# Reading an antibody interface with ribosome-binding factor A

A phenylalanine sat amid the charged side chains of a helix in the target, ribosome-binding factor A from the Patescibacteria group. Facing it was an antibody Fv, which a script mutated in successive trials. All structures and binding effects described here were predicted, and none were measured.

Target: MAKKRIERLEEFILEELGLIIRKEFDDPTSSFISLTQVRLGSDLTQATVYISIFPDKHKNQVIDRLNRAHGFLQAKLYQRMSTYNLPKLYFKYDPSIAQSARINQLIEKNKEEK

Starting design: VH: QVQLQESGPGLVKPSETLSLTCTVSGFSVEFRRWHWVRQAPGKGLEWLGVIWGGGNPTYNTPFTSRLTISVDTSKNQFSLKLSSVTAADTAVYYCARSFSLAFDHWGQGTLVTVSS VL: EIVLTQSPDFQSVTPKEKVTITCRASQSVYFLLHWYQQKPDQSPKLLIKWASRLVSGIPSRFSGSGSGTDFTLTINSLEAEDAATYYCQQLLARPETFGQGTKLEIK

Numbering runs sequentially along each chain, without an antibody scheme. That phenylalanine, target F12, had R5 and R8 toward one end of its helix and E15 and E16 toward the other.

## Trial 1: heavy-chain S to N at position 100

The serine lay against target F12 and hydrogen-bonded to E16 and, through its backbone, E15. What the mutation produced was weaker predicted binding. No reliable pose emerged, but asparagine may have been too large for this spot.

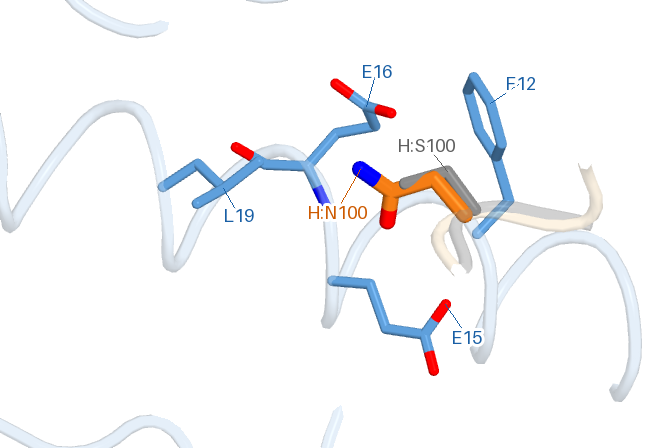
Heavy-chain S to N at position 100 on the earlier pose, with the old side chain gray, the new orange, and target F12, E15 and E16 blue. Only one of the repeated predictions is pictured each time, with dashes for its possible hydrogen bonds; the text goes by what most predictions agree on, which may be fewer bonds.

## Trial 2: light-chain R to W at position 53 and L to I at position 91

Light-chain R53 touched target Q79, R80 and S82, while the L91 backbone hydrogen-bonded to target R8. Due to these mutations, the modelled interaction was undermined. The variant could not be placed confidently, and neither mutation could be singled out.

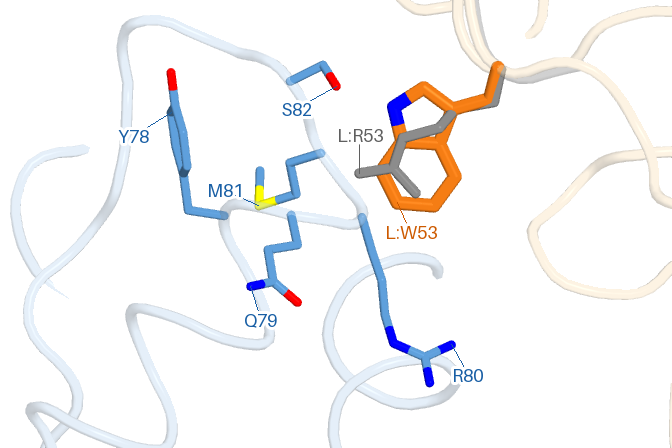
Light-chain R to W at position 53 on the earlier pose, near target Q79, R80 and S82.

## Trial 3: light-chain Y to L at position 30

The tyrosine had no consistent target contact. The mutation made predicted binding far stronger and was carried forward. Leucine settled against target M1 and L9, while light-chain R53 lost its hold on target Q79. A compact nonpolar side chain probably fitted this hydrophobic patch better than tyrosine's ring.

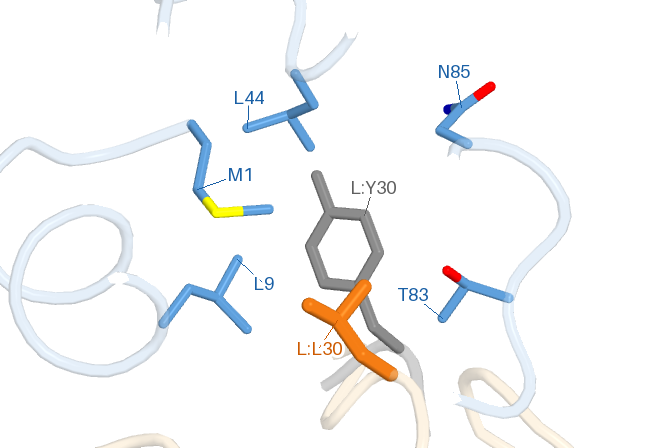
Light-chain Y to L at position 30, near target M1 and L9.

## Trial 4: heavy-chain R to S at position 33 and light-chain A to V at position 93

The arginine formed salt bridges with target E11 and E15; the alanine grazed R5. Against the best design so far, the pair was predicted to leave a far poorer binder. The pose changed, with serine meeting target D26 and P28 and valine finding no steady partner. Losing the salt bridges may have unmoored the antibody, though neither mutation was tested alone.

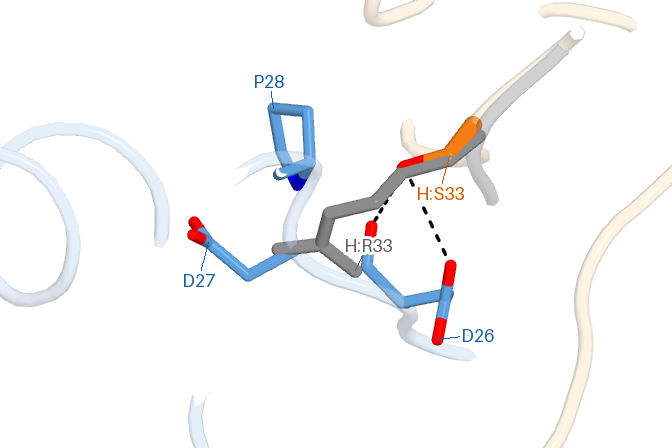
Heavy-chain R to S at position 33, with the old binder on the new pose, near target D26 and P28.

## Trial 5: heavy-chain F to N at position 99

The phenylalanine rested on target E15 and L19. When assessed, the variant underperformed the best design so far in predicted binding. Asparagine only brushed E15, E16 and L19, suggesting that the ring's broad nonpolar surface mattered.

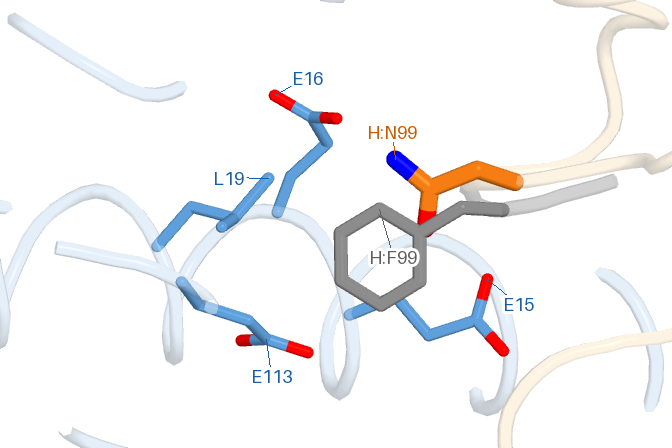
Heavy-chain F to N at position 99, near target E15, E16 and L19.

## Trial 6: heavy-chain F to R at position 27 and light-chain W to T at position 50

The phenylalanine touched target E112, and the tryptophan covered F12, E16 and R80. Per the model, the pair probably left affinity about the same, and it was not kept. The new arginine contacted target K111 and E112, while heavy-chain R32 and R97 gained salt bridges to E112. Threonine retained target F12 and added a backbone hydrogen bond with S82. These gains may have offset the lost tryptophan packing.

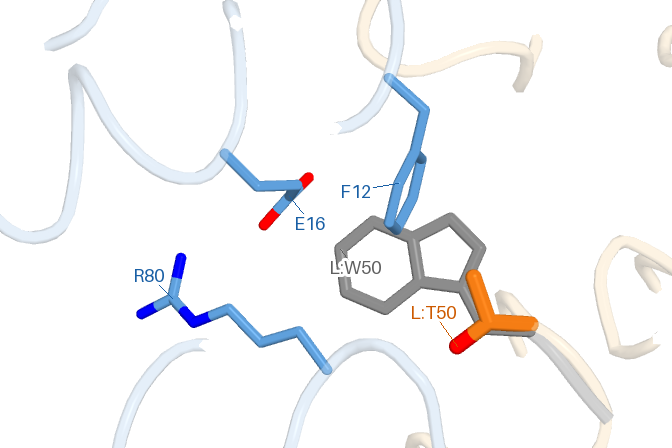
Light-chain W to T at position 50, near target F12, E16 and R80.

## Trial 7: light-chain L to S at position 91

The leucine held target R8 through a backbone hydrogen bond. What serine produced was tighter predicted binding, and it was carried forward. The same bond persisted, so the contacts did not explain the gain. A smaller side chain perhaps eased crowding in the loop.

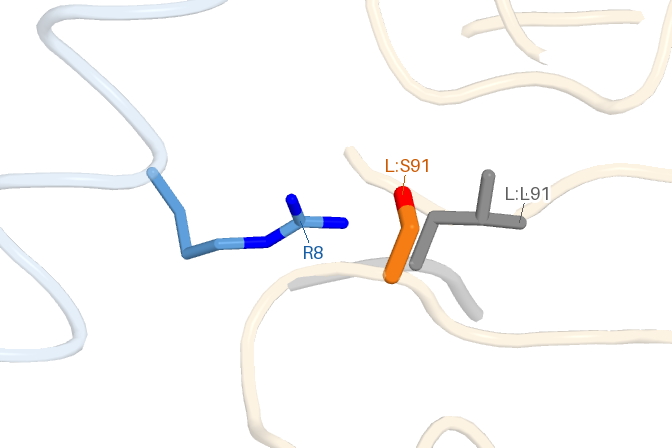
Light-chain L to S at position 91, near target R8.

## Trial 8: heavy-chain F to Y at position 99

The phenylalanine still lay on target E15 and L19. With tyrosine, the modelled interaction was essentially undisturbed, and phenylalanine stayed. Tyrosine kept the L19 contact and hydrogen-bonded to target E113. Unlike asparagine, a similarly sized ring seemed an adequate substitute.

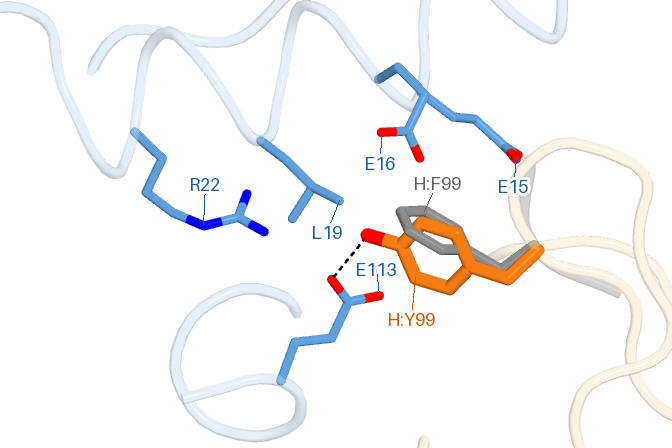
Heavy-chain F to Y at position 99, near target L19 and E113.

## Trial 9: heavy-chain R to Y at position 97 and F to W at position 99

The arginine lacked a steady target partner, whereas the phenylalanine met E15 and L19. Together the mutations made predicted binding far weaker. No trustworthy pose resulted. Tryptophan may have been too bulky, or the arginine may have supported the loop.

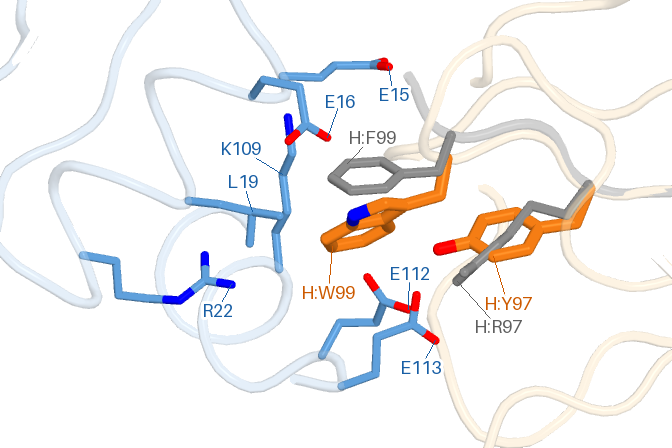
Heavy-chain R to Y at position 97 and F to W at position 99 on the earlier pose, near target E15, L19 and E112.

## Trial 10: heavy-chain F to Y at position 31 and L to Y at position 101

The phenylalanine touched target Q105 and K109, and the leucine nestled among R8, E11 and F12. Against the best design so far, the variant was predicted to be a much poorer binder. Its placement was uncertain. Crowding at position 101 was plausible, but could not be separated from the other mutation.

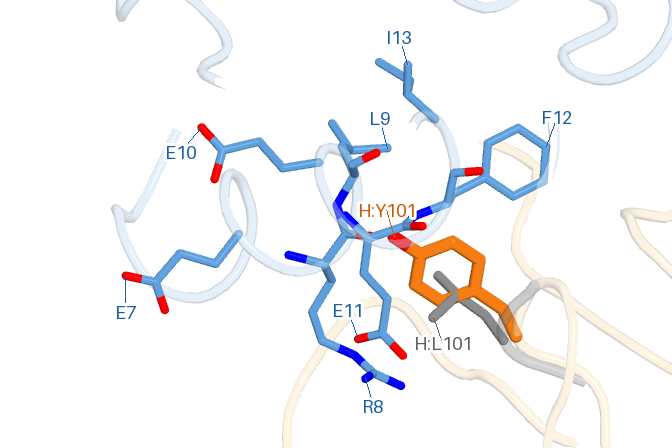
Heavy-chain L to Y at position 101 on the earlier pose, near target R8, E11 and F12.

## Trial 11: light-chain F to M at position 31

This ring sat among target L9, F12, M81 and Y84. On assessment, predicted binding fell far short of the best design so far. No dependable pose was obtained. Methionine is also hydrophobic, so the ring's flat, rigid shape probably mattered.

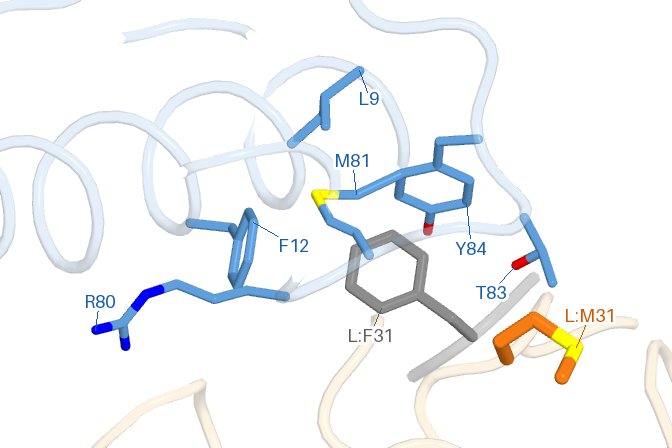
Light-chain F to M at position 31, near target L9, F12, M81 and Y84.

## Trial 12: light-chain E to D at position 96

The glutamate formed a salt bridge with target R8. Per the model, the mutation probably made little difference to affinity, and it was set aside. Aspartate kept the bridge, suggesting that either length of acid served.

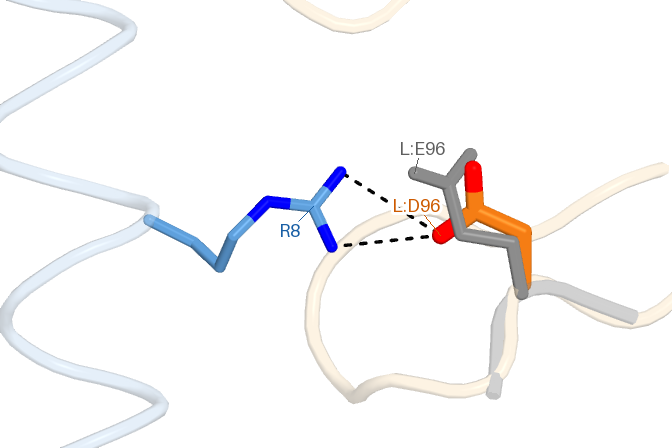
Light-chain E to D at position 96, near target R8.

## Trial 13: heavy-chain E to L at position 30 and light-chain A to D at position 93

The glutamate skimmed target Q105, and the alanine scarcely reached R5. The pair produced tighter predicted binding, and both were carried forward. Leucine made no lasting contact, but aspartate lay against target R5 and formed a salt bridge with it. That charge pairing was a plausible cause, although no variant isolated it.

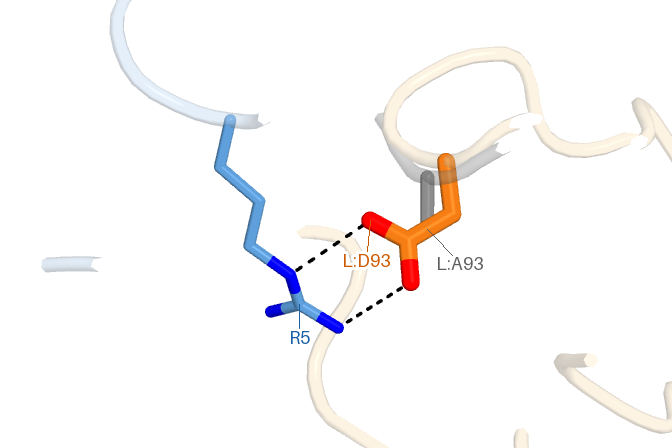
Light-chain A to D at position 93, near target R5.

## Trial 14: light-chain S to R at position 91

By now the serine only grazed target R8. Due to the mutation, the modelled interaction was severely undermined. Arginine made a backbone hydrogen bond to R8 but brought positive charge close to it. Repulsion and bulk likely both counted, consistent with serine's earlier advantage over leucine.

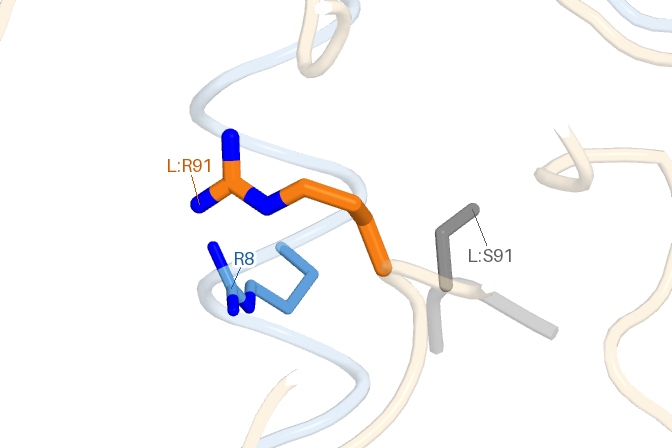
Light-chain S to R at position 91, near target R8.

## Trial 15: light-chain S to L at position 52

The serine made glancing contact with target S82. The mutation made predicted binding scarcely different and was not kept. Leucine's contact was equally faint, suggesting a peripheral position.

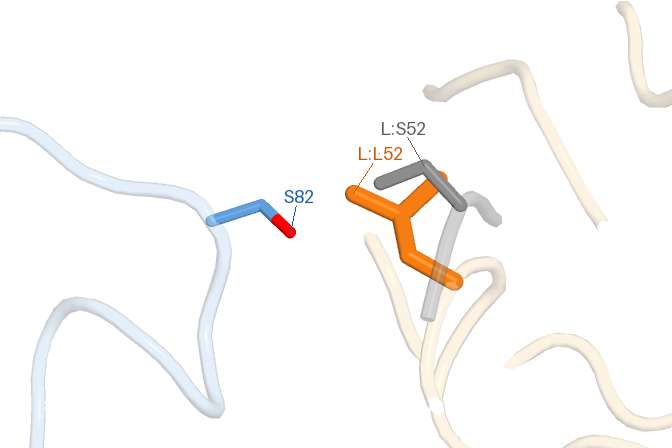
Light-chain S to L at position 52, near target S82.

## Trial 16: light-chain L to I at position 30 and E to R at position 96

The leucine rested on target L9, while the glutamate no longer had a steady target contact. Against the best design so far, the pair was predicted to leave a far poorer binder. Isoleucine touched target M1 and L9, and arginine found no regular partner, so the contacts did not explain the loss. Reversing a charge near target R8 was one possibility.

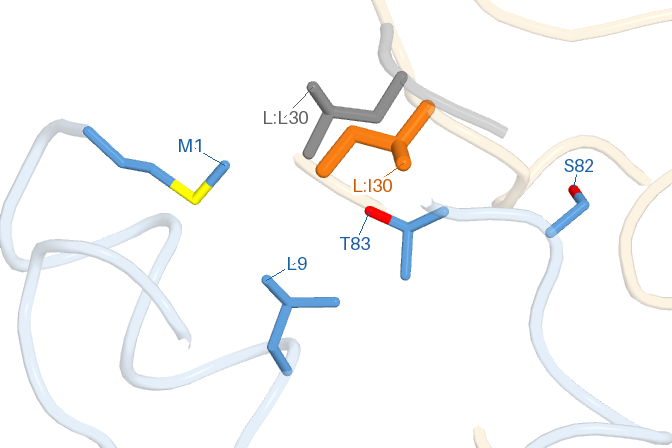
Light-chain L to I at position 30, near target M1 and L9.

## Trial 17: heavy-chain S to H at position 100

The serine retained its contacts with target F12, E15 and E16. When assessed, the variant greatly underperformed the best design so far in predicted binding. As with asparagine, the pose was unresolved. Both results suggested little room for anything larger than serine.

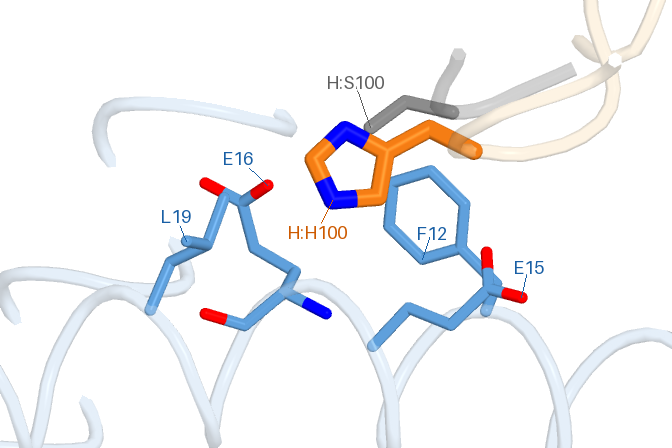
Heavy-chain S to H at position 100, near target F12, E15 and E16.

## Trial 18: light-chain L to Q at position 92

The leucine leaned on target R5. Per the model, the mutation probably lowered affinity. Glutamine kept that contact and hydrogen-bonded to the R5 backbone, but light-chain Q27 lost its own bond to R5. That loss, or the cost of burying a polar group, may have outweighed contacts gained elsewhere.

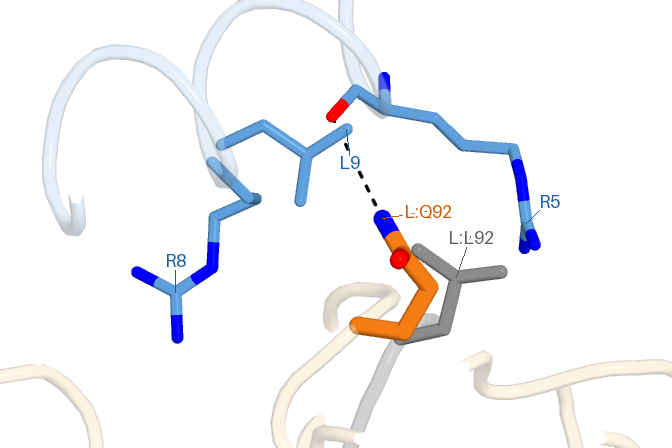
Light-chain L to Q at position 92, near target R5, R8 and L9.

## The resulting design and the target's preferences

The overall best came from trial 13 and was predicted to bind far better than the start. It combined light-chain Y to L at position 30, L to S at position 91 and A to D at position 93 with heavy-chain E to L at position 30.

Final design: VH: QVQLQESGPGLVKPSETLSLTCTVSGFSVLFRRWHWVRQAPGKGLEWLGVIWGGGNPTYNTPFTSRLTISVDTSKNQFSLKLSSVTAADTAVYYCARSFSLAFDHWGQGTLVTVSS VL: EIVLTQSPDFQSVTPKEKVTITCRASQSVLFLLHWYQQKPDQSPKLLIKWASRLVSGIPSRFSGSGSGTDFTLTINSLEAEDAATYYCQQSLDRPETFGQGTKLEIK

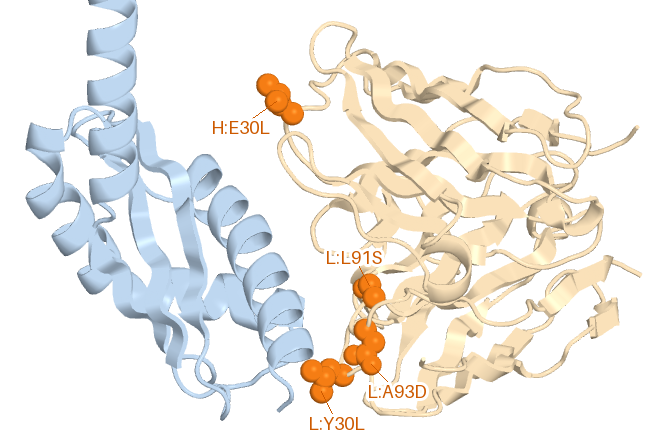
The final complex, with the target pale blue, the binder pale orange and side chains differing from the start as orange spheres.

The predictions favored hydrophobic cover for target L9, F12 and M81, supplied by light-chain L30 and the ring of light-chain F31, with heavy-chain L101 also against F12. Farther along the helix, they favored phenylalanine or tyrosine at heavy-chain position 99 against target L19, and a small, hydrogen-bonding serine at position 100.

Around this core, the preferred design paired heavy-chain R33 with target E11 and light-chain D93 with target R5, although both positions were tested only in double mutations. In the light chain, position 91 did best small and position 92 nonpolar. The predictions argued against enlarging heavy-chain S100, removing the rings at heavy-chain position 99 or light-chain position 31, and adding positive charge beside target R8.